# Editing a nanobody against LiaR

The target is LiaR, a bacterial transcriptional regulatory protein, possibly represented here by just one domain. Its site combines helices, a strand and adjoining loops.

Target sequence: MDTRVMIVDDHKMFRDGLRVLINAEPDMEVVGEAVDGREAVEMARRLLPDVVVMDISMPGMNGIEAMRHLIRDRPEVKVIMLSMYSSGPLVQSVIAAGAAGYVLKGSDFAELAAAIRSARGRLGR

Starting nanobody: QVQLQESGGGLVQAGGSLRLSCAASGHTSSIKVMGWFRQAPGKEREFVGAIIRIGDLTSYADSVKDRFTISRDNAKNTVYLEMNNLKPEDTAVYYCAANNLFIIPLDDEDNYKYWGQGTQVTVSS

A model of the two together, with the target as the first chain:
Amino acid sequence: MDTRVMIVDDHKMFRDGLRVLINAEPDMEVVGEAVDGREAVEMARRLLPDVVVMDISMPGMNGIEAMRHLIRDRPEVKVIMLSMYSSGPLVQSVIAAGAAGYVLKGSDFAELAAAIRSARGRLGR
Amino acid sequence: QVQLQESGGGLVQAGGSLRLSCAASGHTSSIKVMGWFRQAPGKEREFVGAIIRIGDLTSYADSVKDRFTISRDNAKNTVYLEMNNLKPEDTAVYYCAANNLFIIPLDDEDNYKYWGQGTQVTVSS
């Protein structure tokens, strides 16, 4: 049973790259892609993804705000935040909003894949 | 690929202080979170506190947060647990734990991949 992943990022080339890498994994598939937080919230209501991989820095509704909406709508959804940057205040906000994990965009894809698998193993908890 | 070794346990009088150390070896650059757990005789293992590499943010169980402090020495790959105003109920085996992913919540022992062997702390009245 494949983990159903939604990607949220405003950079097309980055999203395209992640889609290819995620779909190459035997245990996961990309079921949707959104370019901003508002689209992500609307799309998640229809697609009911297991895991949402979401960029923090987006125009309009930012990733942390979008995560709050996603979790309010479906508390079981697992959100992994992606960021180019890390800081104490940012990480604190990510934790407070209920993220399942946090991954730096500059890390190897293996780190993101492992985070998705860890989040999948905790579904229904 | 990561090995953890606790040290600094022992016998101390109530009201006293003790500092535990957790030295990490192996693939230590991958560690994102280090935590402390404890298990008293006849009880389940419980969260004590954790430190996140990003910003050296700390989190503590309510029972210890005014008395215990976690710090990190990045150069030595070592985390410390400074325990002050110790009480008989702090008597336990203290375990160091670590994870190479930033997975939330921090107080869930299932989110930690690597574990030390434990060090005994005994607080006499």
């Amino acid at each position: 049973m494949d983990t159903r992943v939604m990607i949220v990022d405003d950079h097309k080339m980055f999203r395209d790259g992640l889609r290819v890498l995620i779909n190459a994994e035997p245990d996961m598939e990309v079921v949707g892609e959104a370019v901003d937080g508002r689209e992500a919230v609307e799309m998640a209501r229809r697609l009911l993804p297991d895991v949402v991989v979401m960029d923090i820095s987006m125009p309009g509704m930012n990733g942390i705000e979008a995560m709050r909406h996603l979790i309010r709508d479906r508390p079981e959804v697992k959100v992994i935040m992606l960021s180019m940057y890390s800081s104490g205040p940012l990480v604190q906000s990510v934790i407070a909003a209920g993220a399942a994990g946090y991954v730096l965009k500059g890390s190897d894809f293996a780190e993101l894949a492992a985070a998705i698998r860890s989040a999948r193993g905790r579904l229904g908890r | 690929q990561v090995q953890l070794q606790e040290s600094g346990g022992g016998l101390v009088q109530a009201g006293g202080s003790l500092r535990l150390s957790c030295a990490a070896s192996g693939h230590t650059s991958s560690i994102k979170v280090m935590g402390w757990f404890r298990q008293a005789p006849g009880k389940e293992r419980e969260f004590v506190g954790a430190i996140i590499r990003i910003g050296d943010l700390t989190s503590y169980a309510d029972s210890v947060k005014d008395r215990f402090t976690i710090s990190r020495d990045n150069a030595k790959n070592t985390v410390y647990l400074e325990m002050n105003n110790l009480k008989p109920e702090d008597t336990a085996v203290y375990y160091c734990a670590a994870n190479n992913l930033f997975i939330i919540p921090l107080d869930d022992e299932d989110n930690y991949k690597y574990w030390g062997q434990g060090t005994q702390v005994t607080v006499s009245s």

All structures and binding outcomes here come from computation rather than measurement. Numbering runs sequentially along each chain, without an antibody scheme.

Initially, the binder's CDR1 pairs K32 with target E111, and CDR2 lies against target residues around V91. CDR3 makes backbone hydrogen bonds to target A100, Y102 and R122, and a salt bridge to target R125. Each mutant edits the best nanobody so far, the incumbent.

## Mutant 1

Problem: How do I103L and I104F, both in CDR3, fare?

Solution: The mutant far outperforms the start in silico and becomes the incumbent. Binder L103 keeps its predecessor's contacts with target A115 and S118. Binder F104 retains target I95, A99 and A100 and reaches G101 and Y102, though its backbone bond to target R122 lapses. The ring's wider coverage plausibly helps, but neither edit is tested alone.

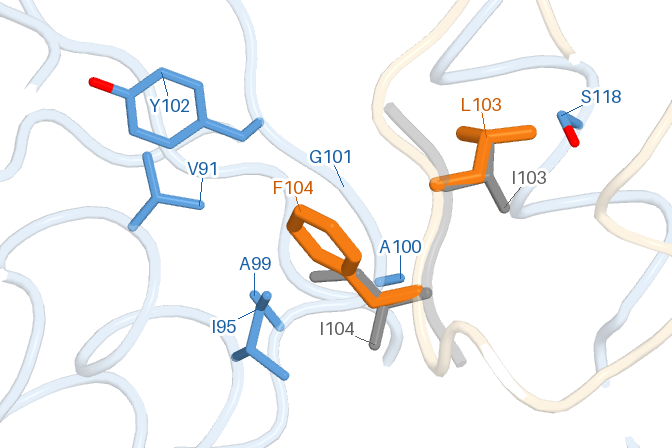
I104F and I103L near target I95, A100, Y102 and S118, with old side chains gray, new ones orange and target residues blue. The close-ups each come from a single predicted structure, whose polar contacts are dashed; some don't hold up in repeat predictions, and the text doesn't count them.

## Mutant 2

Problem: What follows from F102Y, F104K and L106I in CDR3?

Solution: It underperforms badly in silico. No reliable pose emerges, so new contacts are unknown. Lysine brings charge where the ring met target I95 and A99, a possible cause among the three edits.

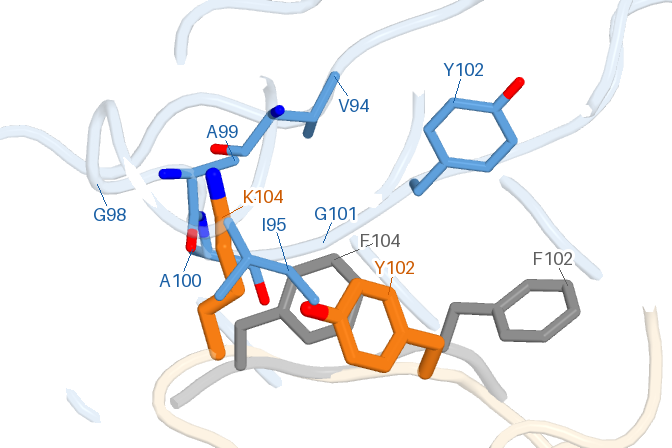
F104K and F102Y laid onto the earlier pose, near target I95, A100 and Y102.

## Mutant 3

Problem: What happens when CDR3 takes the polar edits F102N and L103T?

Solution: In silico, this outperforms the incumbent and replaces it. Binder N102 preserves both packing and backbone bonding with target Y102, so a ring appears unnecessary here. Binder T103 gives up packing against target A115 and only grazes A100, G101 and S118. These contacts do not explain the gain.

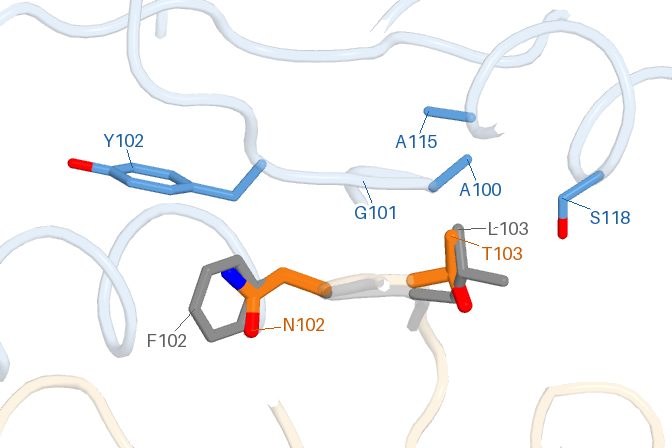
F102N and L103T beside target Y102, A115 and S118.

## Mutant 4

Problem: How does the incumbent respond to F104Y and D110I?

Solution: The mutant underperforms by a wide margin in silico. Binder Y104 keeps the phenylalanine's contacts, including a restored backbone bond to target R122. Binder I110 touches target R122 and R125 but forfeits the R125 salt bridge. Either that loss or a hydroxyl in nonpolar surroundings could be responsible.

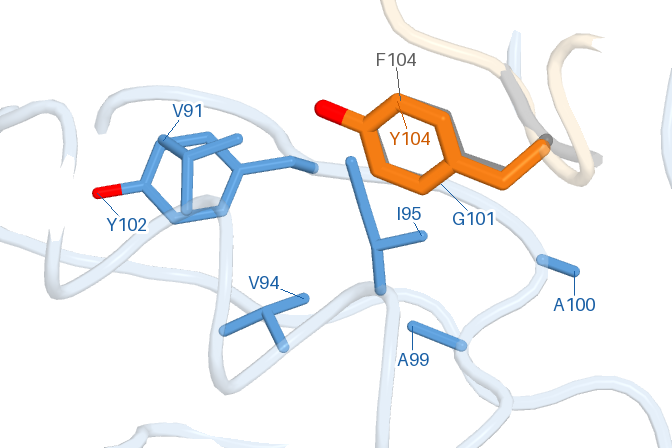
F104Y among target V94, I95, A99 and Y102.

## Mutant 5

Problem: What comes of V33T in CDR1, I52L in CDR2 and N99Q in CDR3?

Solution: Together they outperform the incumbent in silico and are carried forward. Binder positions 33 and 99 have no stable target contact before or after, while 52 still brushes target I95 but leaves V91. Elsewhere, binder G55 gains a backbone bond to target S86, binder N102 adds a bond to target Y102's backbone, and binder I54 leaves target S87. The edits may act indirectly, by settling the loops.

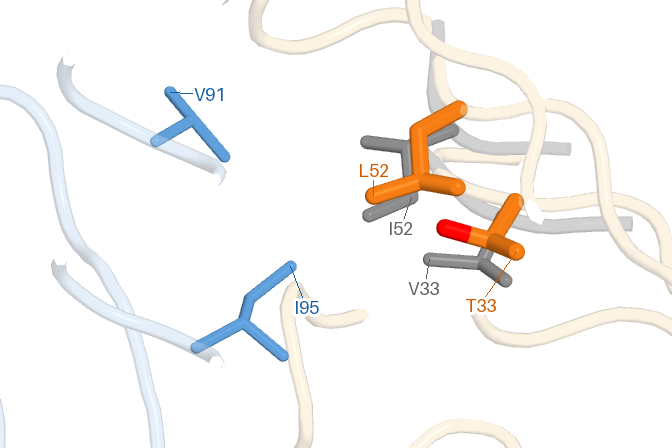
I52L and V33T, with target V91 and I95.

## Mutant 6

Problem: What is the effect of L57A in CDR2 with L101R in CDR3?

Solution: The pair underperforms heavily in silico. Binder L57 spanned target G88, V91 and Q92, whereas alanine reaches only V91. Binder R101 still meets target A114, now bringing charge to a nonpolar contact. Either change may hurt, despite a new bond from binder T58's backbone to target Q92.

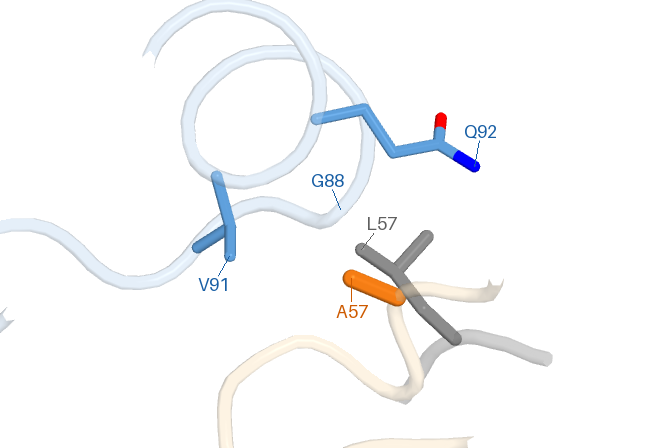
L57A opposite target G88, V91 and Q92.

## Mutant 7

Problem: Where do G55S, L101P and F104D leave the design?

Solution: It greatly underperforms in silico, with no trustworthy pose. Aspartate puts charge where the ring covered target I95, proline constrains the backbone near target A114, and serine replaces the flexible glycine bonded to target S86. Any could contribute.

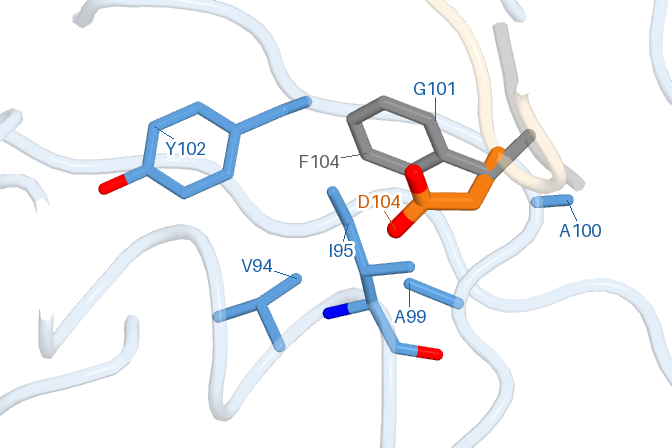
F104D laid onto the earlier pose, near target I95, A99 and Y102.

## Mutant 8

Problem: How does G55N in CDR2 combine with D108P in CDR3?

Solution: In silico, the combination underperforms sharply. Binder N55 bonds to target S86's backbone, but the backbone-to-backbone link disappears. Binder position 108 stays peripheral, grazing target R122 as well as R125. Binder I54 loses target V91 and binder F104 loses packing against target A100, suggesting that removing glycine or adding proline distorts the loops.

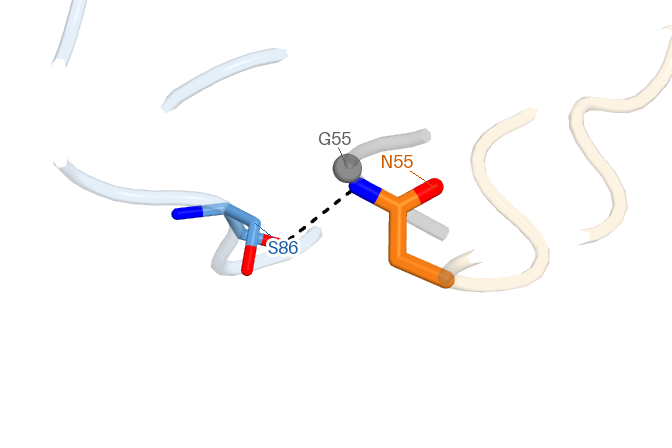
G55N at target S86, with the old binder laid onto the new pose.

## Mutant 9

Problem: What do L57I and F104Q do?

Solution: They underperform severely in silico, and the pose is unresolved. Glutamine offers a polar amide to the largely nonpolar patch at target I95, while isoleucine moves the side-chain branch facing target V91. The first seems more disruptive, but neither is isolated.

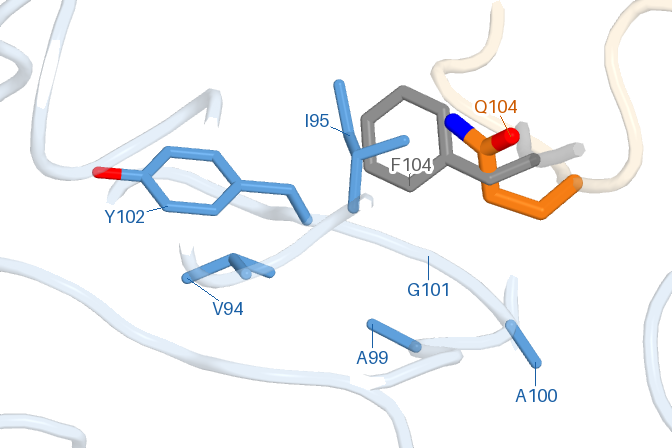
F104Q near target I95, A99 and Y102.

## Mutant 10

Problem: What results from K32G, F104S and L106Y?

Solution: This mutant substantially underperforms in silico and lacks a dependable pose. Glycine cannot form the salt bridge to target E111, serine is too small to cover the ring's patch, and tyrosine adds bulk where leucine skimmed target I95. Their effects cannot be separated.

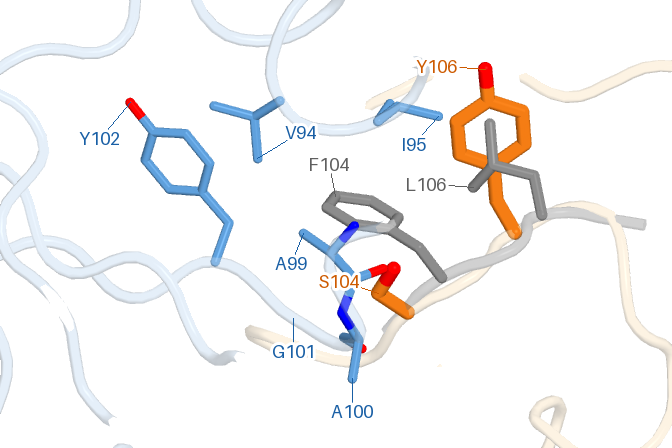
F104S and L106Y laid onto the earlier pose, near target I95, A100 and Y102.

## Mutant 11

Problem: How do the conservative edits I54M and D108E compare with the incumbent?

Solution: They underperform it in silico. Binder M54 meets target S86, V91, Y102 and L104, just as isoleucine did. Binder position 108 trades a faint contact with target R125 for packing against R122. The contacts offer no clear cause, though methionine's flexibility may carry a cost.

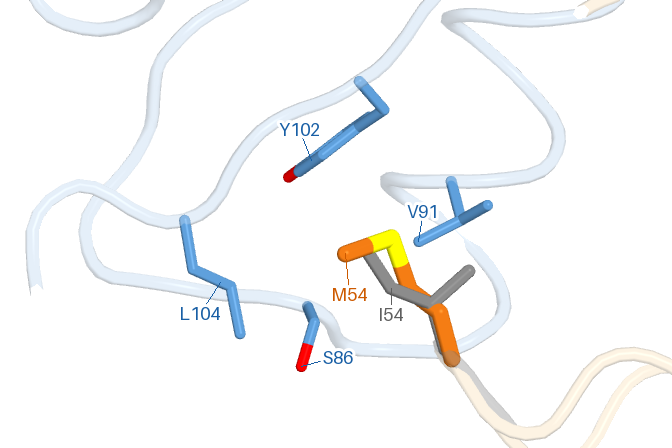
I54M against target S86, V91, Y102 and L104.

## Mutant 12

Problem: What happens with the smaller side chains of L57V and N102S?

Solution: Here the mutant underperforms in silico. Binder V57 still touches target G88, V91 and Q92, perhaps less snugly. Binder S102 keeps packing and backbone pairing with target Y102 but lacks asparagine's additional hydrogen bond, which may contribute.

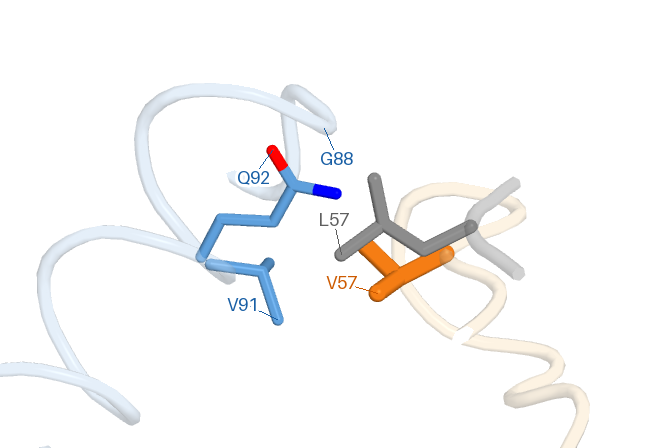
L57V beside target G88, V91 and Q92.

## Mutant 13

Problem: How does the design fare with I54E, D108G and N111E?

Solution: In silico it underperforms by a large margin. Binder E54 bonds to target S86 and touches S87 and V91, but abandons target Y102 and L104. Binder G108 loses its light contact, while binder E111 gains a bond to target S118 and a salt bridge to R122. Binder G55's backbone bond and binder N102's additional bond both vanish. The new polar contacts apparently cannot offset these losses.

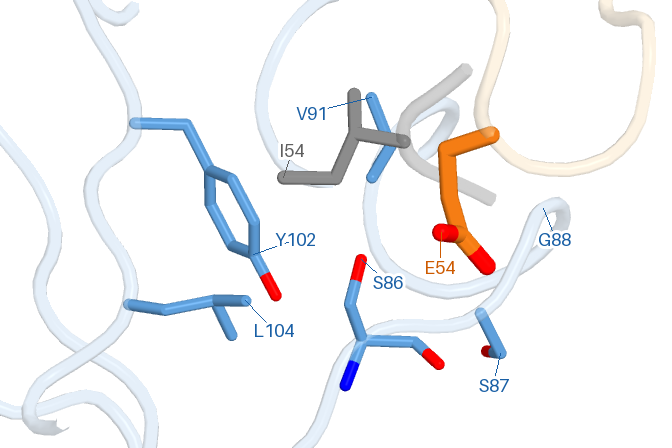
I54E with target S86, V91, Y102 and L104.

## Mutant 14

Problem: What does N111E do alongside L57N?

Solution: The pairing underperforms in silico. Binder N57 keeps leucine's neighbors and adds hydrogen bonds to target G88 and Q92. Binder position 111, formerly just grazing target R122, now bonds to target S118 and forms salt bridges with R122 and R125. Stripping water from these polar groups may cost more than their bonds repay.

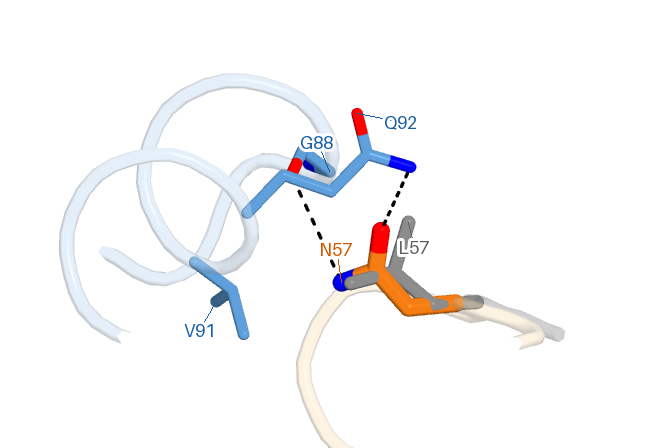
L57N facing target G88, V91 and Q92.

## Mutant 15

Problem: What is the result of F104L, D108G and D110S in CDR3?

Solution: The trio strongly underperforms in silico. Binder L104 keeps the backbone bonds and most packing but misses target Y102. Binder positions 108 and 110 both leave target R125, ending the salt bridge, and binder G55 loses its bond to target S86. Reduced coverage and lost charge pairing are both plausible causes.

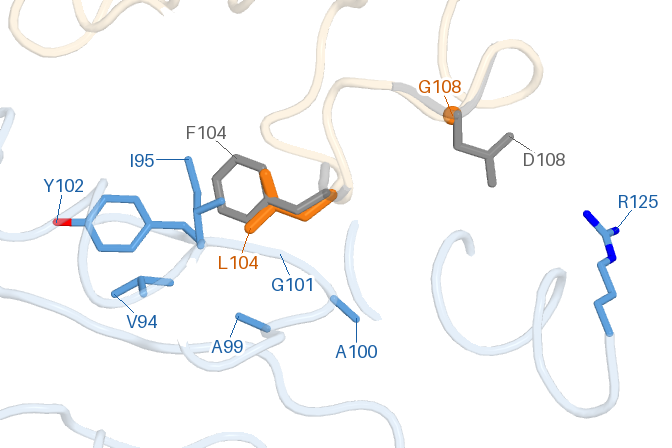
F104L and D108G, with target I95, Y102 and R125.

## Mutant 16

Problem: What follows from N102K, T103G and D110I?

Solution: The mutant underperforms drastically in silico, yielding no credible pose. Lysine replaces the amide bonded to target Y102, glycine may loosen the neighboring backbone, and isoleucine cannot pair with the charge of target R125. No single edit can be blamed.

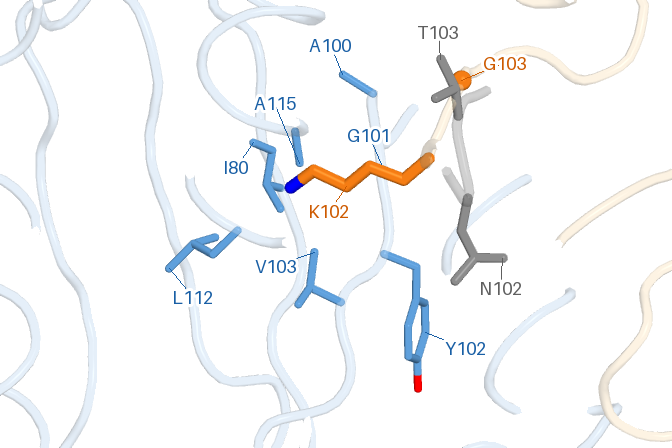
N102K and T103G laid onto the earlier pose, near target G101, Y102 and A115.

## What LiaR wants from a binder

The best design is mutant 5, which far outperforms the start in silico and has a confidently predicted interface. It carries V33T, I52L, N99Q, F102N, I103T and I104F.

Final sequence: QVQLQESGGGLVQAGGSLRLSCAASGHTSSIKTMGWFRQAPGKEREFVGAILRIGDLTSYADSVKDRFTISRDNAKNTVYLEMNNLKPEDTAVYYCAAQNLNTFPLDDEDNYKYWGQGTQVTVSS

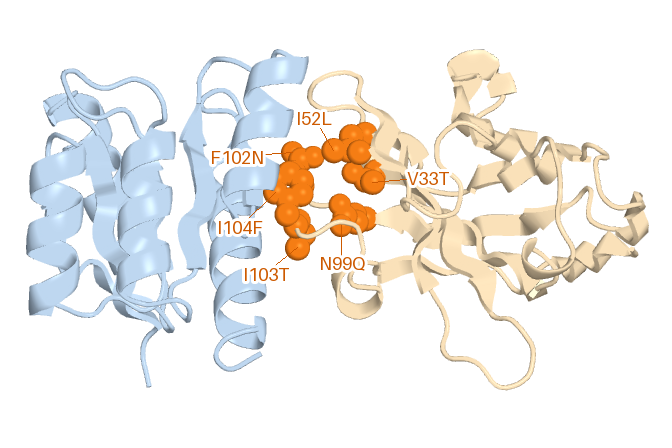
The whole final complex, with the target pale blue, the binder pale orange and side chains differing from the start as orange spheres.

Because edits came in groups, individual preferences remain inferences. The predictions favor a CDR3 whose backbone pairs with target A100 and Y102. Binder position 104 is best served by phenylalanine, covering target I95 and A99 through Y102. Position 102 suits asparagine's hydrogen-bonding amide, and 103 needs no large hydrophobic group.

In CDR2, they favor hydrophobic I54 and L57 around target V91, with G55 bonding to target S86. Toward the edges, they retain binder L101 against target A114, binder K32 against target E111, and binder D110 against target R125.

The predictions argue against polar, charged or smaller replacements for binder F104, shrinking binder L57, replacing binder G55, and removing binder D110's charge. Extra hydrogen bonds and salt bridges bring no predicted gain in the mutants that make binder position 54 or 57 polar.